# Side-chain swaps in a minibinder against a BRA-3-like lectin

The target is a BRA-3-like lectin from Scleractinia, or possibly one domain of it.

Target sequence: KQIFIDALKHLFTLYTGICQPGWDYFDGYCYFTSLLSSTWPTAETKCAKMGSNLVTVHNQEENVYIQHRHNGEKSWIGLNDRSVEGSFVWTKKGTSNFSYWAPNQPNNYTDQDCVHTLGAKNGYTWNDVSCDNCFKFTCFKDINECTVKSHRCDVNAACQNTEGSHNCICNAGYEGDGIKCL

Starting binder sequence: MSEKEKMKAAKEVLKVLKKYQLDQHKAFIKAFDNGENIGSFDYDDPDNKYGKMSNKIYKKAKKEFDKIIKKLQ

A model of the two together, with the target as the first chain:
């Protein structure tokens, strides 16, 4: 049936076109799952270089998702008290009221505490440790149509996000349709 | 179209997507760890080694997906 075929085409487009190659779609965000470990500040810098942030975890479904991507290995998330000891905040002004601490956590009151996941074996809970430890990490970023579509803009064009779409607009001094600017 | 035929096609598509995602993840990490340009999205640029590999991975997945769709039509 055509309805089923259209559903398969939609599925293919969703998983190959919503997020840039190498990133994975989940519930409104694109995620990068690292294979190498870093300290928390280095992981934050790596996420920033990719136009993203260390993950802000908003709910349990997201929490489980990111931990499954790491196959249950410990991984950094964006929660930390690096600015004010004892006051945990999400990096880069991330907003979330969700927390999922392991029993008796947080309990590390040294300077520069950072938060990592513990995996399914420990109920997907979180622990705080020195930010100088090395763990794998998860970056995330919002979906916008320019991120998805900007692969097609000319190098001399800017992507402009619009409601339900995007435009490639040639930079000053160039003419064209934004896909080709001469 | 029977439910068994739909299930078989869905499993084939999911297999294509899983391989695509694994291949893209490996290519991205390799490029990032090697300091390659991962921010260029002009896949036809001959100097964009990562973009060319990523496009090749996509085209392979699209070809396999199109074969599955053609069998259903």
């Amino acid at each position: 049936k055509q309805i089923f075929i259209d559903a398969l085409k939609h599925l293919f487009t969703l998983y190959t076109g919503i997020c840039q190659p190498g990133w994975d779609y989940f519930d409104g965000y694109c995620y990068f799952t690292s294979l190498l470990s870093s300290t928390w500040p280095t992981a934050e810098t790596k996420c920033a270089k990719m136009g993203s942030n260390l993950v802000t975890v908003h709910n349990q479904e997201e929490n489980v998702y990111i931990q499954h991507r790491h196959n249950g290995e410990k991984s950094w998330i964006g929660l930390n008290d690096r600015s004010v000891e004892g006051s945990f905040v999400w990096t880069k002004k991330g907003t979330s009221n969700f927390s999922y601490w392991a029993p008796n956590q947080p309990n590390n009151y040294t300077d520069q505490d950072c938060v990592h996941t513990l995996g399914a074996k420990n109920g997907y809970t979180w622990n705080d440790v020195s930010c100088d430890n090395c763990f794998k990490f998860t970056c995330f970023k919002d979906i916008n149509e320019c991120t998805v579509k900007s692969h097609r803009c000319d190098v001399n064009a800017a992507c402009q996000n619009t409601e339900g779409s995007h435009n490639c607009i040639c930079n000053a001094g160039y003419e064209g349709d934004g896909i080709k600017c001469l | 179209m029977s439910e068994k035929e739909k299930m078989k096609a869905a499993k084939e598509v999911l297999k294509v997507l899983k391989k695509y995602q694994l291949d893209q993840h490996k290519a991205f990490i390799k490029a990032f760890d090697n300091g390659e340009n991962i921010g260029s999205f002009d896949y036809d640029d001959p100097d964009n080694k990562y973009g060319k590999m990523s496009n090749k991975i996509y085209k392979k997945a699209k070809k396999e997906f199109d074969k599955i769709i053609k069998k259903l039509q």

All structures and binding effects described here are computed predictions rather than measurements.

## Round 1: H25Y

His25, in the binder's first helix, hydrogen-bonds to the backbone of target Thr33 and rests against Leu35. With tyrosine in its place, the design is predicted to bind much more tightly, and it becomes the reference.

Tyr25 itself makes no consistent contact, but the binder settles differently. Its Gln21 reaches target Tyr15 and its Phe41 meets Pro21 and Gly22, while Gln24 and Phe28 give up contacts with the target's Pro21–Trp23 stretch. The benefit probably comes indirectly, through this repositioning.

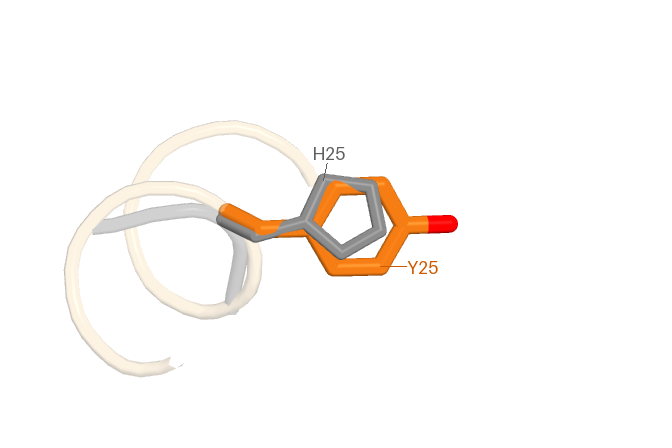
H25Y, with the old binder overlaid on the new pose; close-ups show old side chains in gray, new ones in orange and target residues in blue, though none is near enough to appear here. Throughout, dashed lines are the polar contacts of just the one model drawn; the text follows the consensus of the predictions, so the two can differ.

## Round 2: Q21R

Binder Gln21, in the first helix, lies against target Tyr15. The arginine variant is far less likely to bind, by the model, and is dropped. No reliable placement emerges for it, so its contacts are unknown. A longer, positively charged side chain may be hard to accommodate beside Tyr15.

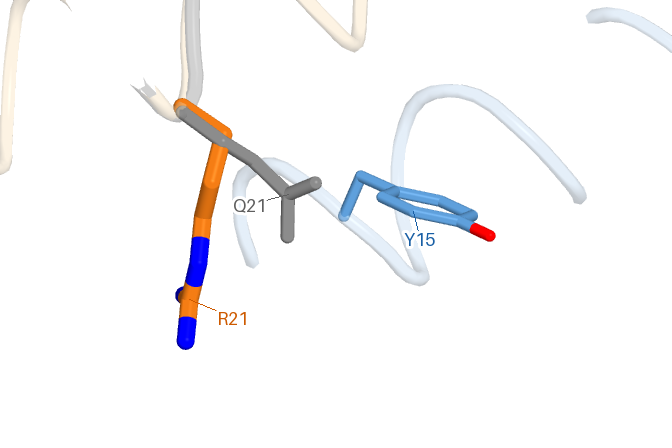
Q21R near target Tyr15, with the variant overlaid on the earlier design's pose.

## Round 3: Q73E

Gln73, the binder's C-terminal residue, only grazes target Lys1, Ile5 and Lys9. Swapping it for glutamate leaves predicted binding essentially unchanged, and the reference stays.

Glu73 does form a salt bridge with Lys9. At a chain end that is probably mobile and exposed to water, the ion pair may do little more than repay the cost of ordering and desolvating the two charges.

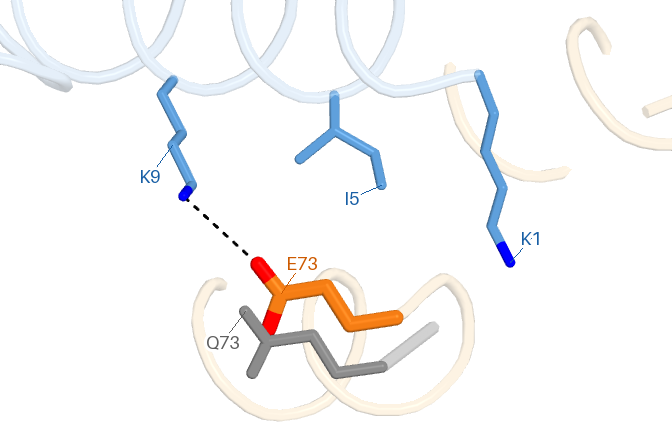
Q73E with target Lys1, Ile5 and Lys9.

## Round 4: M1S/S54D

Binder Met1 touches target Lys1 and Phe4, while Ser54, in the second helix, sits against target Pro21. Changing them to serine and aspartate is predicted to destabilize the complex severely, and neither swap is kept.

The variant cannot be placed with confidence. Serine could forfeit nonpolar contact with Phe4, and aspartate could bury a charge against the proline ring, but the two effects cannot be separated.

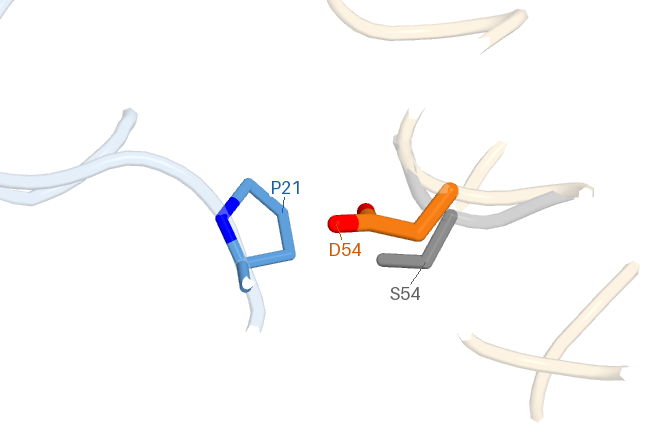
S54D near target Pro21, with the variant overlaid on the earlier design's pose.

## Round 5: D42N

Asp42, in the loop between the binder's helices, contacts target Phe32, Ser34, Leu35 and Leu36 and hydrogen-bonds to the backbone of both leucines. The asparagine variant is expected to be a much weaker binder and is set aside.

Asn42 retains only a contact with Leu35, and binder Tyr43 loses target Lys49. A carboxylate can accept hydrogen bonds from neighboring backbone NH groups through both oxygens, an arrangement the similarly sized amide probably cannot reproduce.

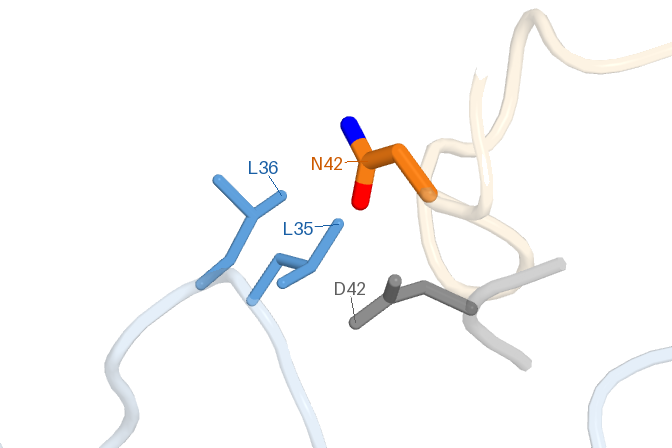
D42N with target Leu35 and Leu36, the old binder overlaid on the new pose.

## Round 6: Q21N

This swap shortens binder Gln21, which contacts target Tyr15, by one methylene while keeping its amide. The result is a far poorer predicted binder, so glutamine stays.

The model finds no dependable pose. Taken with the arginine result, this suggests that the position needs glutamine's particular combination of reach and neutral polarity.

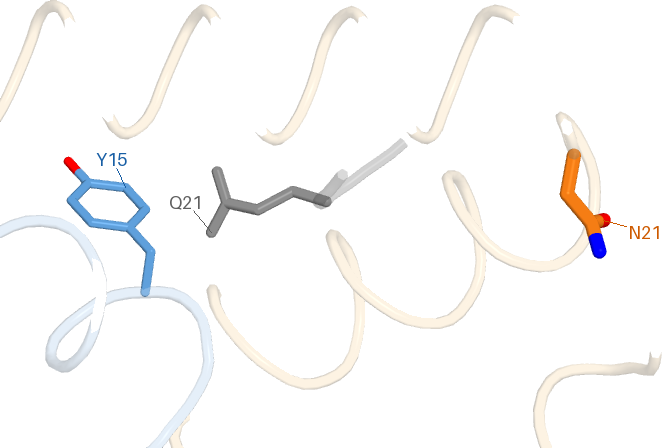
Q21N near target Tyr15, with the variant overlaid on the earlier design's pose.

## Round 7: L17I/N55L

Leu17, in the binder's first helix, nestles against Leu11, Phe12 and Tyr15 of the target's N-terminal helix. Asn55, in the second, hydrogen-bonds to target Gln20 and the Pro21 backbone and also touches Pro21. With isoleucine at 17 and leucine at 55, the design is predicted to bind much more weakly and is discarded.

Its position on the target is uncertain. Isoleucine branches closer to the backbone and may fit the patch poorly, while Leu55 cannot make side-chain hydrogen bonds. Either or both could be responsible.

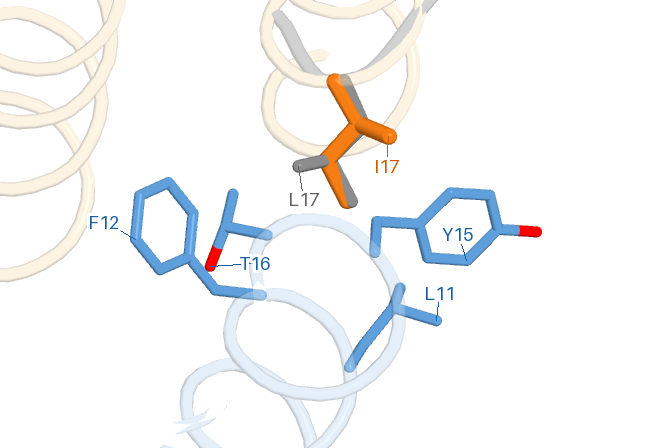
L17I near target Leu11, Phe12, Tyr15 and Thr16, with the variant overlaid on the earlier design's pose.

## Round 8: Y20F/D44T

Tyr20, in the binder's first helix, leans on target Thr16, and loop residue Asp44 forms a salt bridge with target Lys46. The phenylalanine and threonine variant is less likely to bind, by the model, and the reference stands.

Phe20 preserves the Thr16 contact. Thr44 touches Lys46 and Lys49 but cannot pair with their charges, and binder Asp42 loses its hold on Ser34 and Leu36. A loosened loop is a plausible cause, although neither swap is tested alone.

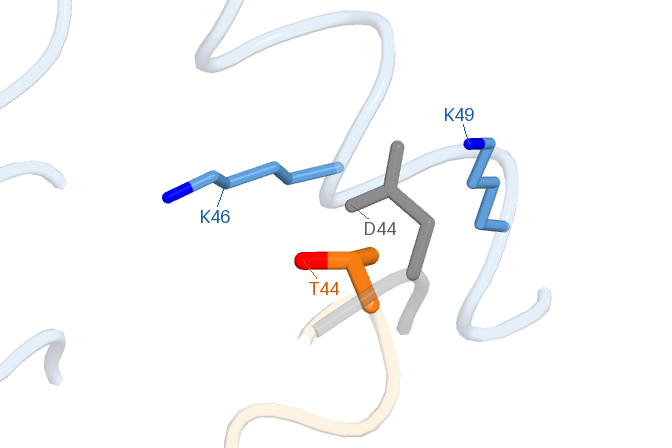
D44T with target Lys46 and Lys49, the old binder overlaid on the new pose.

## Round 9: F65L

Phe65, in the binder's second helix, spans target Leu8, Lys9 and Phe12. Leucine here gives a poorer predicted binder and is not adopted.

Leu65 reaches only Phe12. Although still hydrophobic, it appears too small to cover the neighboring turns of the target helix as the aromatic ring does.

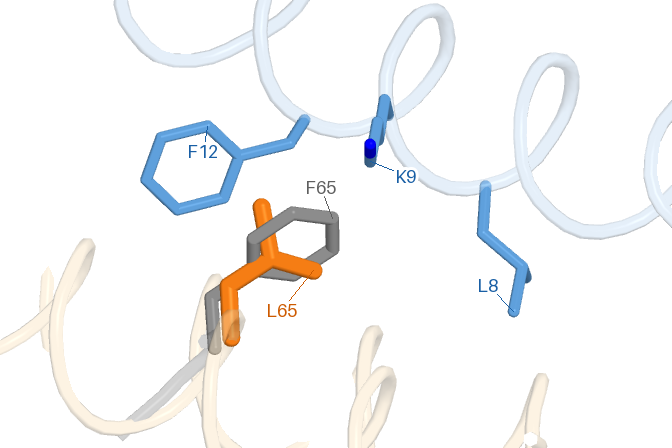
F65L with target Leu8, Lys9 and Phe12.

## Round 10: F65L/L72N

The same replacement of binder Phe65 is combined with asparagine at Leu72, near the end of the second helix. Leu72 contacts target Ile5, and its backbone hydrogen-bonds to Lys1. The pair is predicted to destabilize the complex greatly and is rejected.

No trustworthy pose results. Because F65L alone has a milder effect, L72N probably adds to the loss, perhaps by putting a polar amide against nonpolar Ile5.

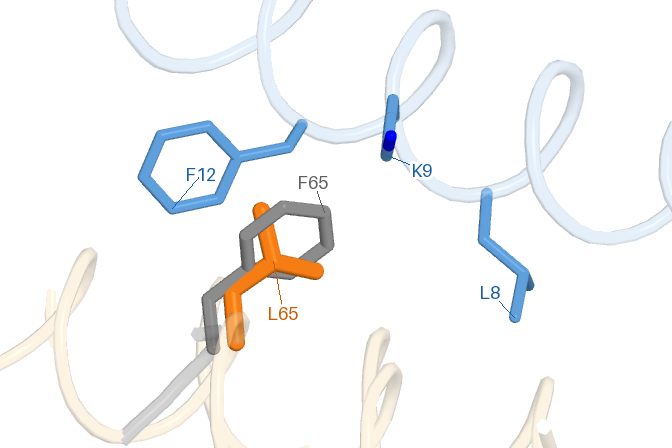
F65L from the double swap, with target Leu8, Lys9 and Phe12.

## Round 11: L17Y

Binder Leu17, which contacts target Leu11, Phe12 and Tyr15, is changed to tyrosine. This variant is expected to be a far weaker binder, so leucine remains.

Tyr17 touches only Tyr15, and binder Gln21 loses its own contact with that residue. The site seems to select for leucine's shape rather than for bulk, which is also compatible with the earlier isoleucine-containing variant.

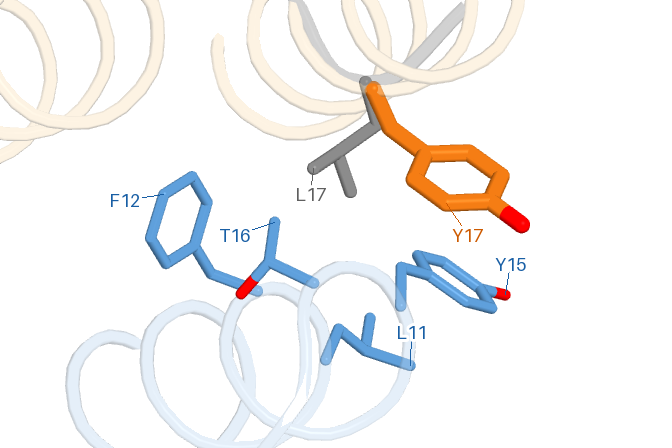
L17Y with target Leu11, Phe12, Tyr15 and Thr16.

## Round 12: G39V/F41V

In the binder's connecting loop, Gly39 brushes target Leu35, and Phe41 lies over Pro21 and Gly22. With valine at both positions, the design is predicted to bind more weakly and is not carried forward.

Val39 has no lasting contact, and Val41 only skims Leu35. Binder Tyr43 takes over Pro21 and Gly22 and reaches target Phe32, but Asp42 loses Phe32, Ser34 and its hydrogen bond to Leu35. The two β-branched residues may reshape the loop unfavorably, though their separate roles are unresolved.

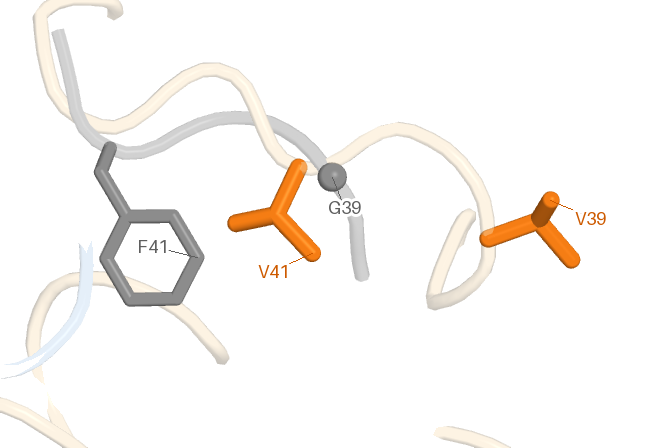
G39V/F41V, with the old binder overlaid on the new pose and no target residue near enough to draw.

## Round 13: Q24A/G39A

Gln24, in the binder's first helix, makes only slight contact with target Pro21, as loop residue Gly39 does with Leu35. Alanine at both positions is predicted to stabilize the complex, and this design becomes the reference.

Ala24 rests on Pro21, whereas Ala39 has no regular partner. As the binder reseats, Gln21 gains a hydrogen bond to target Asp24, and Tyr25 now contacts target Phe32 and hydrogen-bonds to the Leu35 backbone. Binder Phe41 gives up Gly22, and Asp42 gives up Phe32 and Ser34. A smaller residue at 24 may let the helix approach more closely, but neither alanine can be credited alone.

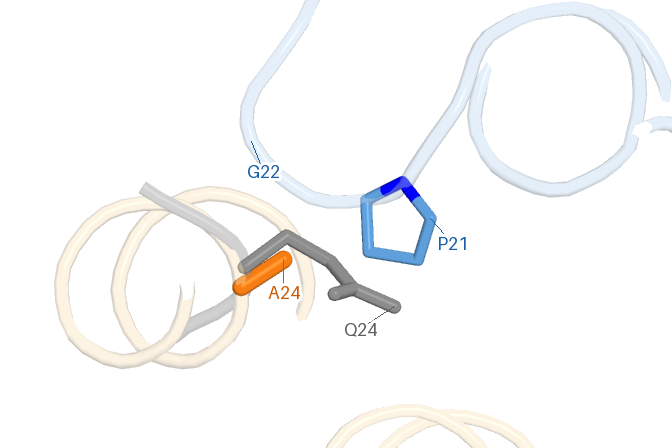
Q24A with target Pro21 and Gly22, the old binder overlaid on the new pose.

## Round 14: I29T/S40N

Ile29, in the binder's first helix, sits against target Phe32, while loop residue Ser40 has no consistent partner. The threonine and asparagine variant is much less likely to bind, by the model, and the reference is retained.

Thr29 touches Leu35 instead, and Asn40 remains unengaged. Binder Tyr20, Phe28 and Phe32 pick up contacts, but Gln21 loses target Tyr15 and Asp24, and Tyr25 loses target Phe32. Reduced nonpolar cover of that ring may unseat the helix, although a contribution from S40N cannot be excluded.

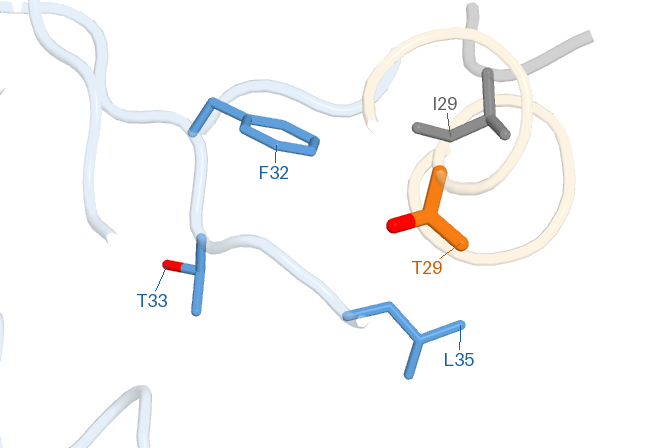
I29T with target Phe32, Thr33 and Leu35.

## Round 15: Y43P

Tyr43, in the binder's connecting loop, contacts target Pro21 and Lys149. Proline here makes a much poorer predicted binder and is not kept.

Pro43 meets target Met50 as the binder changes position. Binder Phe41 regains Gly22, Asp42 touches Leu36 and Asp44 pairs with Lys46, but the links from Gln21 to Asp24, Ala24 to Pro21 and Tyr25 to Phe32 disappear. Removing the aromatic ring and constraining the backbone probably trades helix contacts for less useful loop contacts.

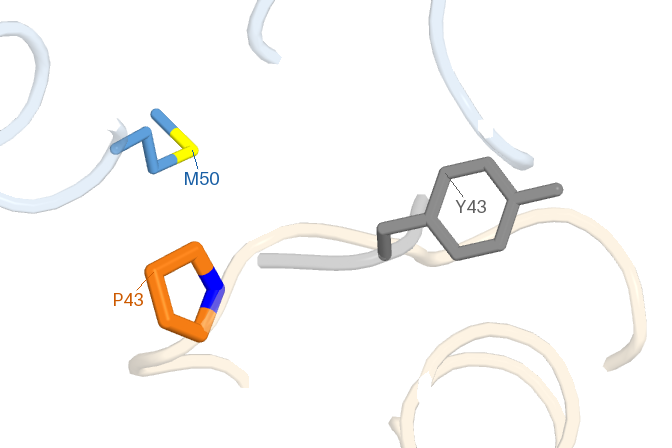
Y43P with target Met50, the old binder overlaid on the new pose.

## The resulting design and the target's preferences

The best design carries Q24A/H25Y/G39A. It has a confidently modelled interface and is predicted to bind much more tightly than the starting binder.

Its sequence is: MSEKEKMKAAKEVLKVLKKYQLDAYKAFIKAFDNGENIASFDYDDPDNKYGKMSNKIYKKAKKEFDKIIKKLQ

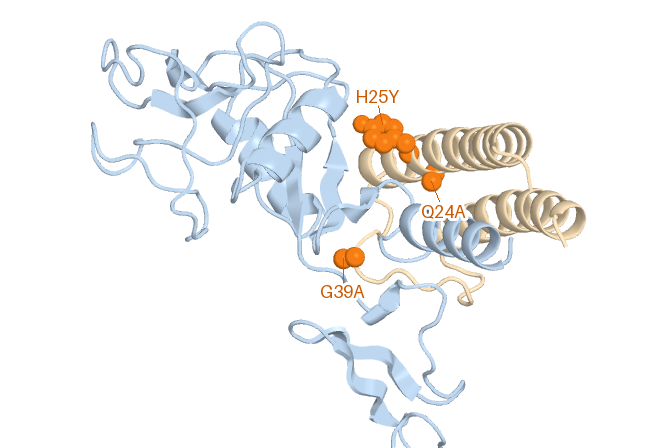
The whole final complex, with the target in pale blue, the binder in pale orange and side chains that differ from the start as orange spheres.

The predictions favor well-fitted hydrophobic cover of the target's N-terminal helix, from Phe4 to Tyr15. On the binder, this means leucine at 17, phenylalanine at 65 and probably a nonpolar residue at 72. Beside this patch, they favor glutamine at 21, which reaches target Tyr15 and Asp24.

Around target Pro21, the favored design sets small binder residues at 24 and 54 and aromatic rings at 41, 43 and 50. Binder Tyr25, Phe28 and Ile29 cover target Phe32, and binder Phe28, Phe32 and Ile38 cover Met50. The alanines at 24 and 39 are supported only as a pair. Aspartate is preferred to asparagine at 42, although that comparison comes from an earlier pose.

The predictions argue against arginine or asparagine at 21, tyrosine at 17, leucine at 65 and proline at 43. Combined swaps also suggest caution with polar or charged replacements at 29, 54 and 72, and with valines at 39 and 41. An added salt bridge at the binder's C-terminus offers no predicted gain.